A phenylalanine in a loop of bacterial gluconokinase, the enzyme that phosphorylates gluconate, marked the site covered by a 66-residue, three-helix minibinder. All structures and binding outcomes described here were computed, not measured.

Target sequence: MPSSRPAPAILSLANVSANMKYGNIVVMGVAGCGKSSVGRLLAEAIGARFIEGDSFHPPENIQRMRAGIPLGDDDRAGWLANLAAQLRQGRDSGEPLVLACSALKRRYRDVLRDGDPGLRFVHLYGDKALIAERMRERSGHFMPESLLDSQFRDLEAPGADESAIPCDVSLPPEALLPRILAELG

Starting binder sequence: SEEELLREIAELAEEQLEAFDSDDPDAVRRFREIARKTRALVRERDLEEAFELLRHLVDLVAEARQ

Predicted complex (target, then binder):
């Protein structure tokens, strides 16, 4: 075993080969649809790094909410720019990532594509009633239907020109993964 | 850090609970349940959904203020 190495800083040859086969991927959809679960499985399967998009909100967004100011489209700009920078870094370094991000509006997806024009989206979709039921079952308490109402209102499903991979969340993540991999090619 | 953000979400959810002002008892009850669920999601380390519920709480407070 090499003793003096930078071995911890060097990706294994298998991981580098797997990452170079696939580009950056964003797993999108409304709250409760399983973005992080599917994203983590996908990242593991292709040897990519997984990133939870909500961990990249700038401190300004937190301060605005503390002041009682709702986050609108313009307030998301810094957050989306941070995520686009992560995608650009993954493309430029040859170490692509899988990013969990709701990305409900086309304008948001366009900002992410500025970071990596070859970005692929996996769209986890399902009936509002199905997703509402899943959210009720997770906590066993009051279901936040008002949150789902607002997110479905905001959702602009990817157009045909976006080449997204639609995945029906009525299937478990283990069943979705082979379908996603087949579409990635 | 993700741990710091989770802690801030829980604190902000409590602050929104104190800021929510409505004379509709059903709205108050629903708001309190959403805030409680937000803190439960923080304990479960479910950052995505905790953050989205916090955003929703902030929206509701703003709407109640008109």
């Amino acid at each position: 075993m090499p003793s003096s190495r930078p071995a911890p800083a060097i990706l294994s040859l298998a991981n580098v080969s797997a990452n170079m086969k696939y580009g950056n991927i964003v797993v999108m959809g409304v709250a409760g649809c399983g973005k992080s679960s599917v994203g983590r499985l996908l990242a593991e399967a292709i040897g990519a790094r997984f990133i939870e998009g909500d961990s990249f909100h700038p401190p300004e967004n937190i301060q605005r909410m503390r002041a009682g100011i709702p986050l609108g489209d313009d307030d998301r700009a810094g957050w989306l720019a941070n995520l686009a920078a992560q995608l650009r870094q993954g493309r430029d370094s040859g170490e692509p990532l899988v990013l969990a991000c709701s990305a409900l509006k086309r304008r948001y997806r366009d900002v992410l594509r500025d970071g990596d024009p070859g970005l692929r989206f996996v769209h986890l979709y399902g009936d509002k009633a199905l997703i509402a039921e899943r959210m009720r079952e997770r906590s066993g308490h009051f279901m936040p239907e008002s949150l789902l109402d607002s997110q479905f209102r905001d959702l602009e499903a990817p157009g045909a020109d976006e080449s997204a991979i639609p995945c029906d969340v009525s299937l478990p993540p283990e069943a979705l993964l082979p379908r996603i991999l087949a579409e990635l090619g | 850090s993700e741990e710091e953000l989770l802690r801030e979400i829980a604190e902000l959810a409590e602050e929104q609970l104190e800021a929510f002002d409505s004379d509709d008892p059903d709205a108050v009850r629903r708001f309190r349940e959403i805030a409680r669920k937000t803190r439960a999601l923080v304990r479960e380390r479910d950052l995505e959904e905790a953050f989205e519920l916090l955003r929703h709480l902030v929206d509701l407070v703003a709407e109640a203020r008109q």

That phenylalanine, target Phe142, lay against helix 2 of the starting binder. Helix 1 met target Ser55, Ile62 and Arg66, while helix 3 ran across the site from target Lys35 past Met65 to Pro70. Each variant was made from the best design so far, beginning with this one.

## Variant 1: I34V

I34V shortened binder Ile34, which rested on target Phe142 from helix 2. One would expect this variant to bind more weakly than the starting design, going by the prediction. No reliable pose emerged, but valine may have been too short to meet the target loop as well.

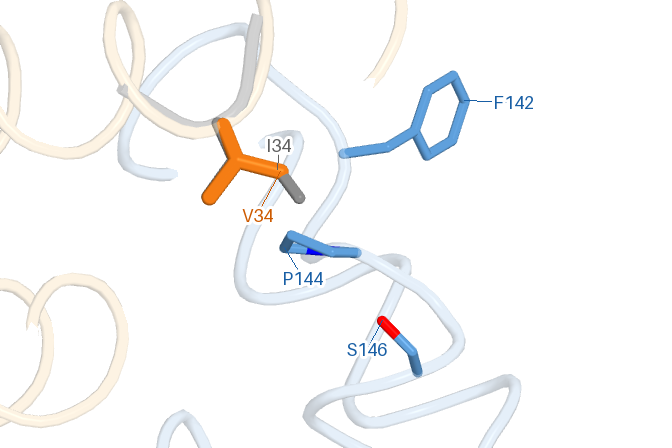
I34V with target Phe142, Pro144 and Ser146, showing the old side chain in gray, the new one in orange and target residues in blue. Only one of the repeated predictions is pictured each time, with dashes for its possible hydrogen bonds; some don't hold up in repeat predictions, and the text doesn't count them.

## Variant 2: L5Y

L5Y replaced binder Leu5, which touched target Ser55 and Ile62 from helix 1. Seemingly, the variant's predicted affinity was lower than that of the starting design. Tyr5 kept those neighbors and hydrogen-bonded to the backbone of target Asp54, while binder Arg55 lost touch with target Leu71. Accommodating the ring perhaps cost more than the new bond returned.

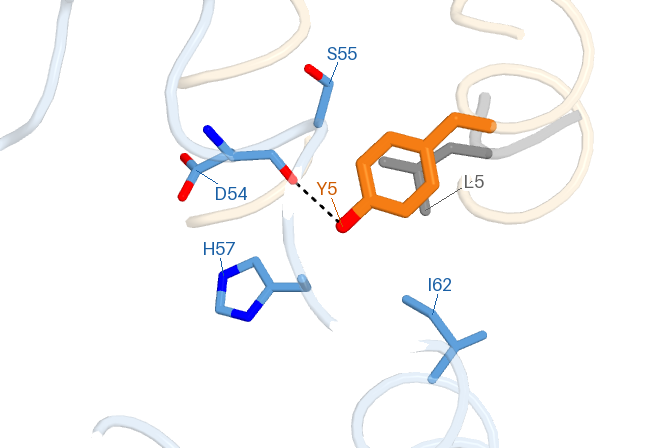
L5Y with target Asp54, Ser55, His57 and Ile62.

## Variant 3: E48K

E48K reversed the charge of binder Glu48 in helix 3, which formed a salt bridge with target Lys35 but also sat near the like charge of target Glu52. With lysine swapped in, the design ended up a far weaker binder in the prediction. Its placement was uncertain. Repulsion from Lys35 probably outweighed any attraction to target Glu52.

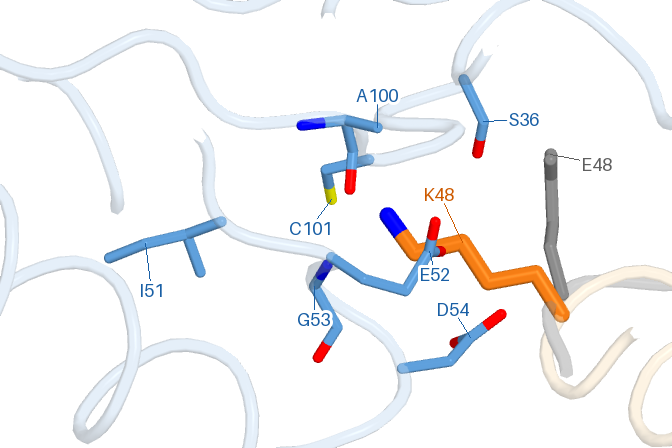
E48K laid onto the earlier design's pose, with target Ser36, Glu52 and Asp54.

## Variant 4: L12W

L12W put tryptophan in place of binder Leu12, a helix 1 residue lying against target Arg66. Judged against the best design so far, the variant's predicted hold on the target was much looser. No trustworthy pose was found. The bulky indole may have crowded Arg66, which also paired with binder Glu11 and Glu15.

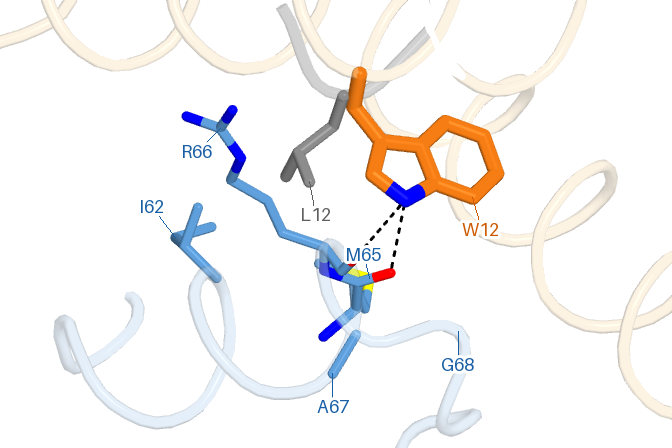
L12W with target Ile62, Met65 and Arg66.

## Variant 5: L47N

L47N introduced an amide at binder Leu47, which pressed against target Glu52, Asp54 and Ser55 from the start of helix 3. Following the swap, the complex was predicted to be less stable than with the starting design. The binder could not be placed with confidence, so no contacts explained why a polar group fared poorly on this polar patch.

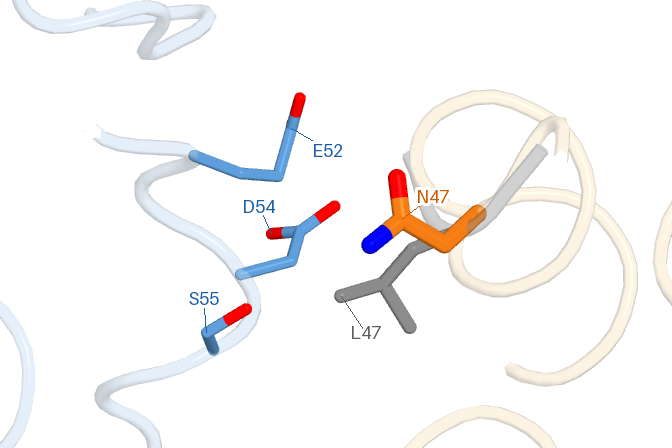
L47N with target Glu52, Asp54 and Ser55.

## Variant 6: L47S

L47S put the smaller serine in place of the same leucine, beside target Glu52, Asp54 and Ser55. One would expect this variant to bind more tightly than the starting design, and it became the best design so far.

Ser47 only grazed target Glu52. Binder Leu5 shifted from target Ile62 to Asp54, binder Gln16 gained a hydrogen bond to the backbone of target Met65, and binder Leu53 reached target Met143. Binder Arg30 and Arg55 let go of target Phe142 and Leu71, respectively. Since asparagine had not helped, the likely benefit was small size more than polarity, allowing the binder to settle differently.

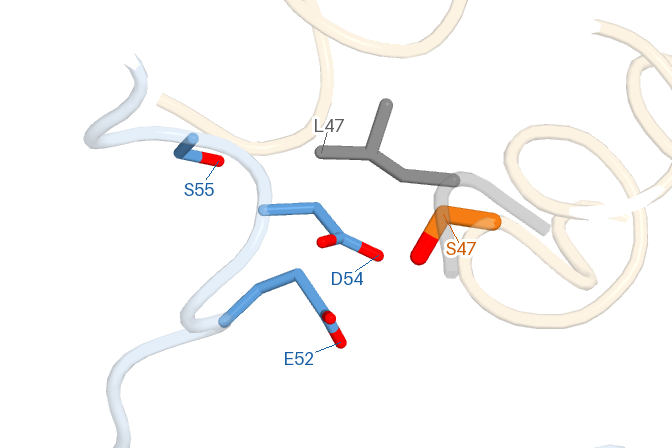
L47S with target Glu52, Asp54 and Ser55.

## Variant 7: E2D

With L47S carried forward, E2D shortened binder Glu2 in helix 1, which formed a salt bridge with target Arg40 close to target Glu52. The variant's computed affinity appeared lower than that of the best design so far. Asp2 kept the bridge and avoided the like charge, but binder Leu53 lost target Met143. Holding the bridge with a shorter side chain may have tugged the binder out of position.

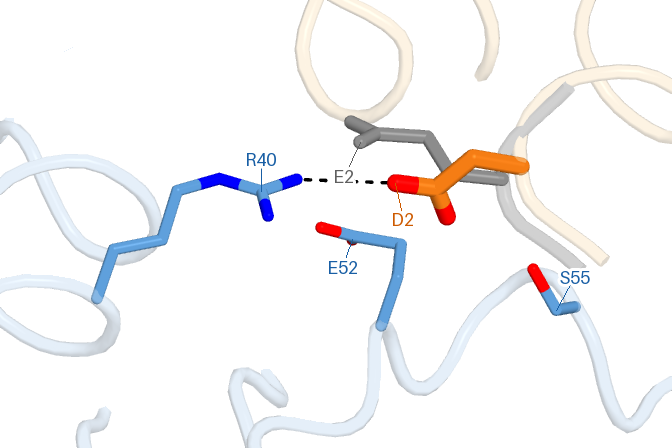
E2D with target Arg40, Glu52 and Ser55.

## Variant 8: A62V

A62V enlarged binder Ala62, which sat against target Pro70 near the end of helix 3. Swapping in valine left a predicted binder far weaker than the best design so far. The pose was unresolved. A branched side chain plausibly did not fit where a methyl group had met the proline ring, and valine is also less suited to helices.

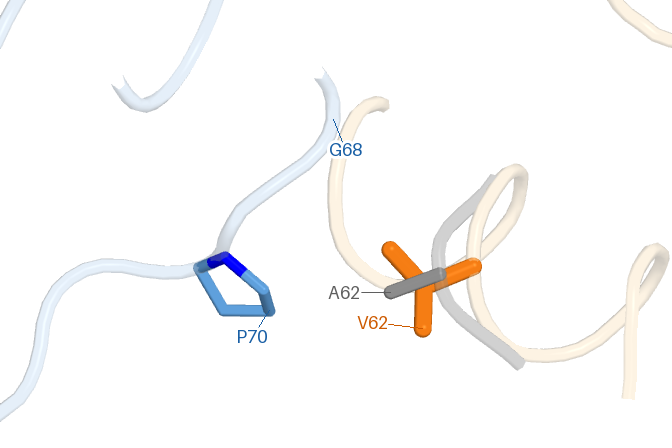
A62V with target Gly68 and Pro70.

## Variant 9: Q16E

Q16E placed an acid at binder Gln16 in helix 1, whose amide hydrogen-bonded to the backbone of target Met65 and Arg66. Judged against the best design so far, the modelled hold was far looser. No dependable arrangement emerged. Glutamine can donate hydrogen bonds to backbone carbonyls, whereas charged glutamate cannot and would probably be repelled by them.

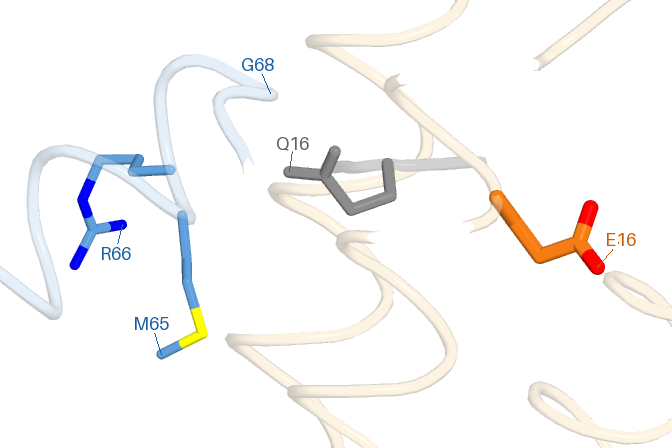
Q16E laid onto the earlier design's pose, with target Met65, Arg66 and Gly68.

## Variant 10: V58M

V58M lengthened binder Val58, a helix 3 residue nestled among target Met65, Gly68, Ile69 and Pro70. Following the swap, the computed complex was much less stable than with the best design so far. Its geometry remained in doubt, but the hollow along this loop was likely too shallow for methionine.

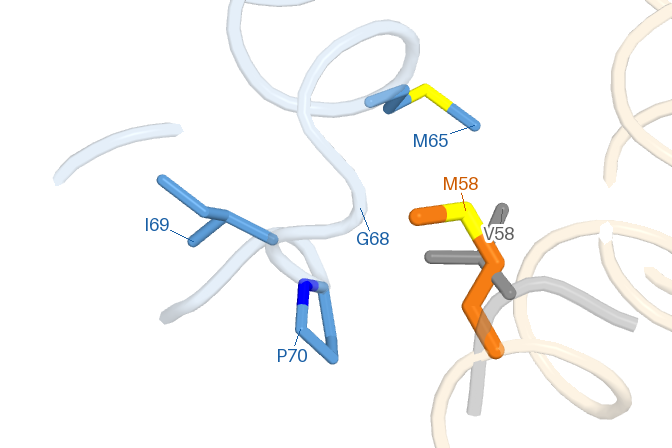
V58M with target Met65, Gly68, Ile69 and Pro70.

## Variant 11: L5Y

L5Y was now applied to the design carrying Ser47, in which binder Leu5 leaned on target Asp54. One would expect this variant to bind far more weakly than the best design so far. Unlike the earlier tyrosine variant, it had no convincing pose. The resettled helix 1 may have left even less room for a ring.

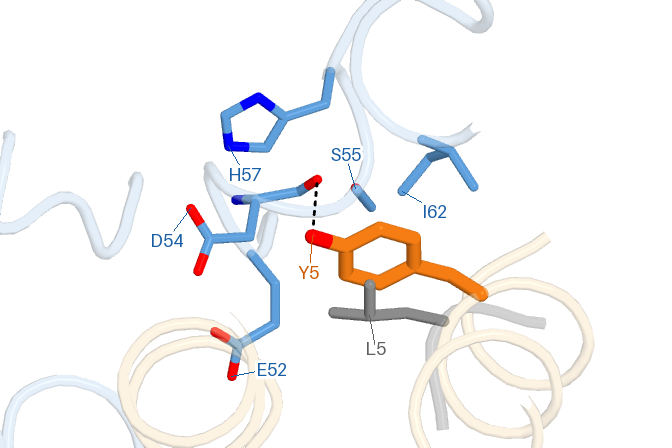
L5Y with target Glu52, Asp54, Ser55 and Ile62.

## Variant 12: E2R

E2R reversed the charge of binder Glu2, the partner of target Arg40 and neighbor of target Glu52. Seemingly, predicted affinity was far below that of the best design so far. Arg2 made no salt bridge and merely brushed target Glu52 and Ser55. Binder His56 gained packing against target Ser146, but binder Arg65 lost its hydrogen bond to the backbone of target Ala67. Together with E2D, this suggested that both the charge and the reach of glutamate mattered.

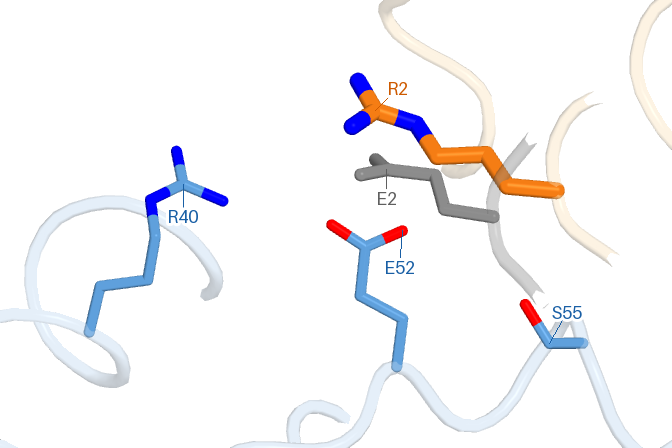
E2R with target Arg40, Glu52 and Ser55.

## Variant 13: V58H

V58H set an imidazole where binder Val58 met target Met65 and the loop from Gly68 to Pro70. With histidine swapped in, the binder ended up much weaker, by prediction, than the best design so far. It could not be positioned reliably. As with methionine, the likely trouble was excess size in a space suited to a compact, nonpolar group.

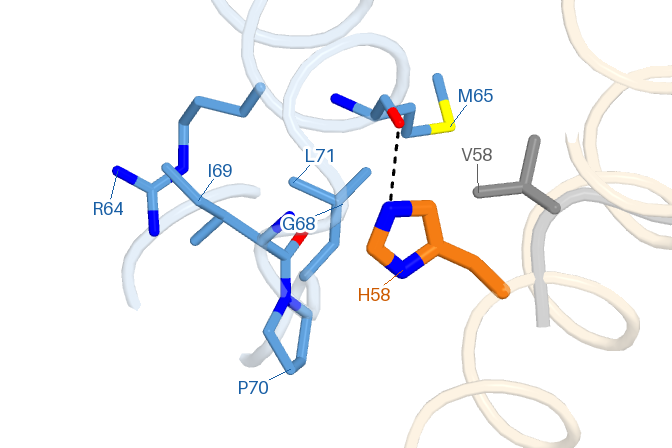
V58H with target Met65, Gly68, Ile69 and Pro70.

## Variant 14: F51E

F51E exchanged the ring of binder Phe51, which lay on target Asp54, His57 and Met65 from helix 3, for a carboxylate. Judged against the best design so far, the predicted hold was far looser. The binder adopted a different pose, with Glu51 just skimming target Ser139 and His141. Losing the aromatic packing and bringing a negative charge toward Asp54 probably disfavored the original arrangement.

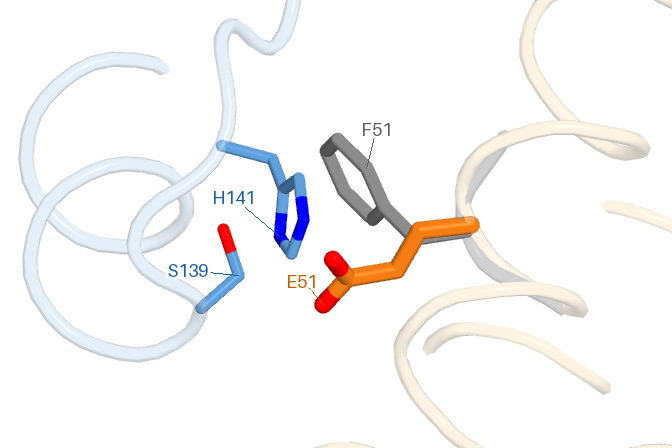
F51E with the old binder laid onto the new pose, beside target Ser139 and His141.

## Variant 15: L12I

L12I moved the branch point of binder Leu12, which lay against target Arg66, without changing its size. Following the swap, the complex was predicted to be more stable than with L47S alone, and L12I+L47S became the best design so far.

Ile12 still touched Arg66, and binder Glu8 and Glu11 gained salt bridges to that arginine, although binder Gln16 lost its bond to the backbone of target Met65. Isoleucine may have held Arg66 within reach of the acids, without the crowding suspected for tryptophan.

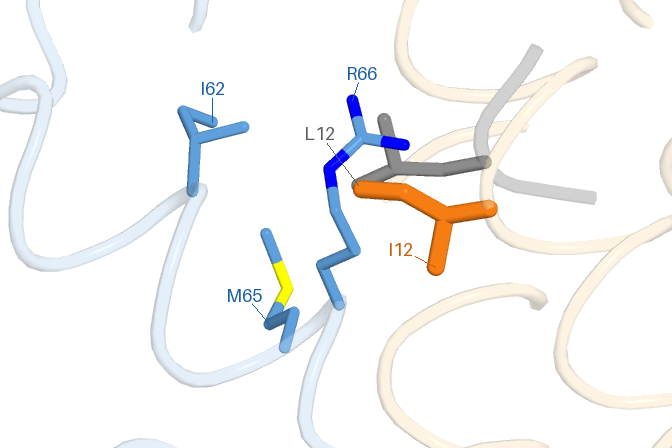
L12I with target Ile62, Met65 and Arg66.

## Variant 16: K37E

K37E reversed the charge of binder Lys37 in helix 2, which touched target Ser139 and hydrogen-bonded to its backbone. One would expect this variant to bind more tightly than the best design so far, and the swap was kept.

Glu37 hydrogen-bonded to target His141 and lay against both it and Phe142. Binder Leu41 and Glu44 also engaged His141, by packing and hydrogen bonding respectively, and binder Gln16 regained the backbone of target Met65. The acid probably helped draw the histidine against helix 2.

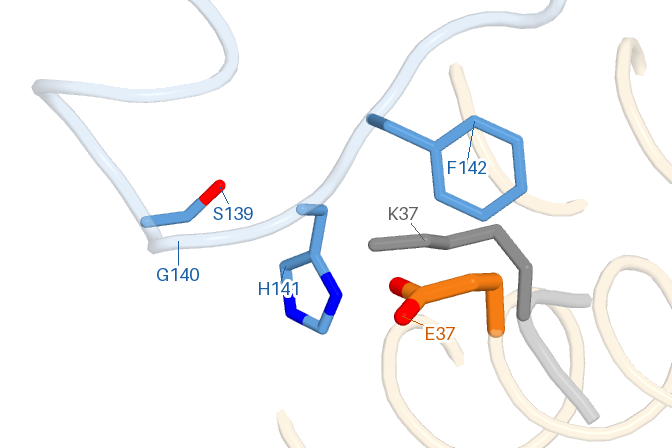
K37E with target Ser139, Gly140, His141 and Phe142.

## What the predictions favored

The best design overall carried L12I+K37E+L47S. It was predicted to bind far better than the start, and its interface was modelled with confidence.

Final binder sequence: SEEELLREIAEIAEEQLEAFDSDDPDAVRRFREIARETRALVRERDSEEAFELLRHLVDLVAEARQ

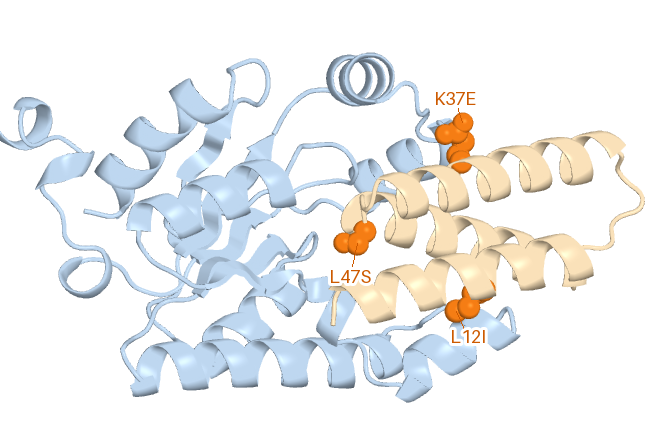
The whole final complex, with the target in pale blue, the binder in pale orange and the side chains changed by L12I+K37E+L47S as orange spheres.

On binder helix 1, the predictions favored a full-length glutamate at position 2 for target Arg40, and an amide at 16 for the backbone of target Met65 and Arg66. Isoleucine suited position 12, with Glu8, Glu11 and Glu15 gathered around the same Arg66, though those acids were never varied. On helix 2, they favored isoleucine over valine at 34, and glutamate at 37 facing target His141 and Phe142.

On helix 3, they favored a small serine at 47, an acid at 48 for target Lys35, and phenylalanine at 51 against target His57 and Met65. Compact, nonpolar Val58 and Ala62 suited the target loop around Pro70. The swaps to avoid, by these predictions, were added bulk at binder positions 5, 12, 58 and 62, asparagine at 47, a shorter acid at 2, positive charge at 2 or 48, and negative charge at 16 or 51.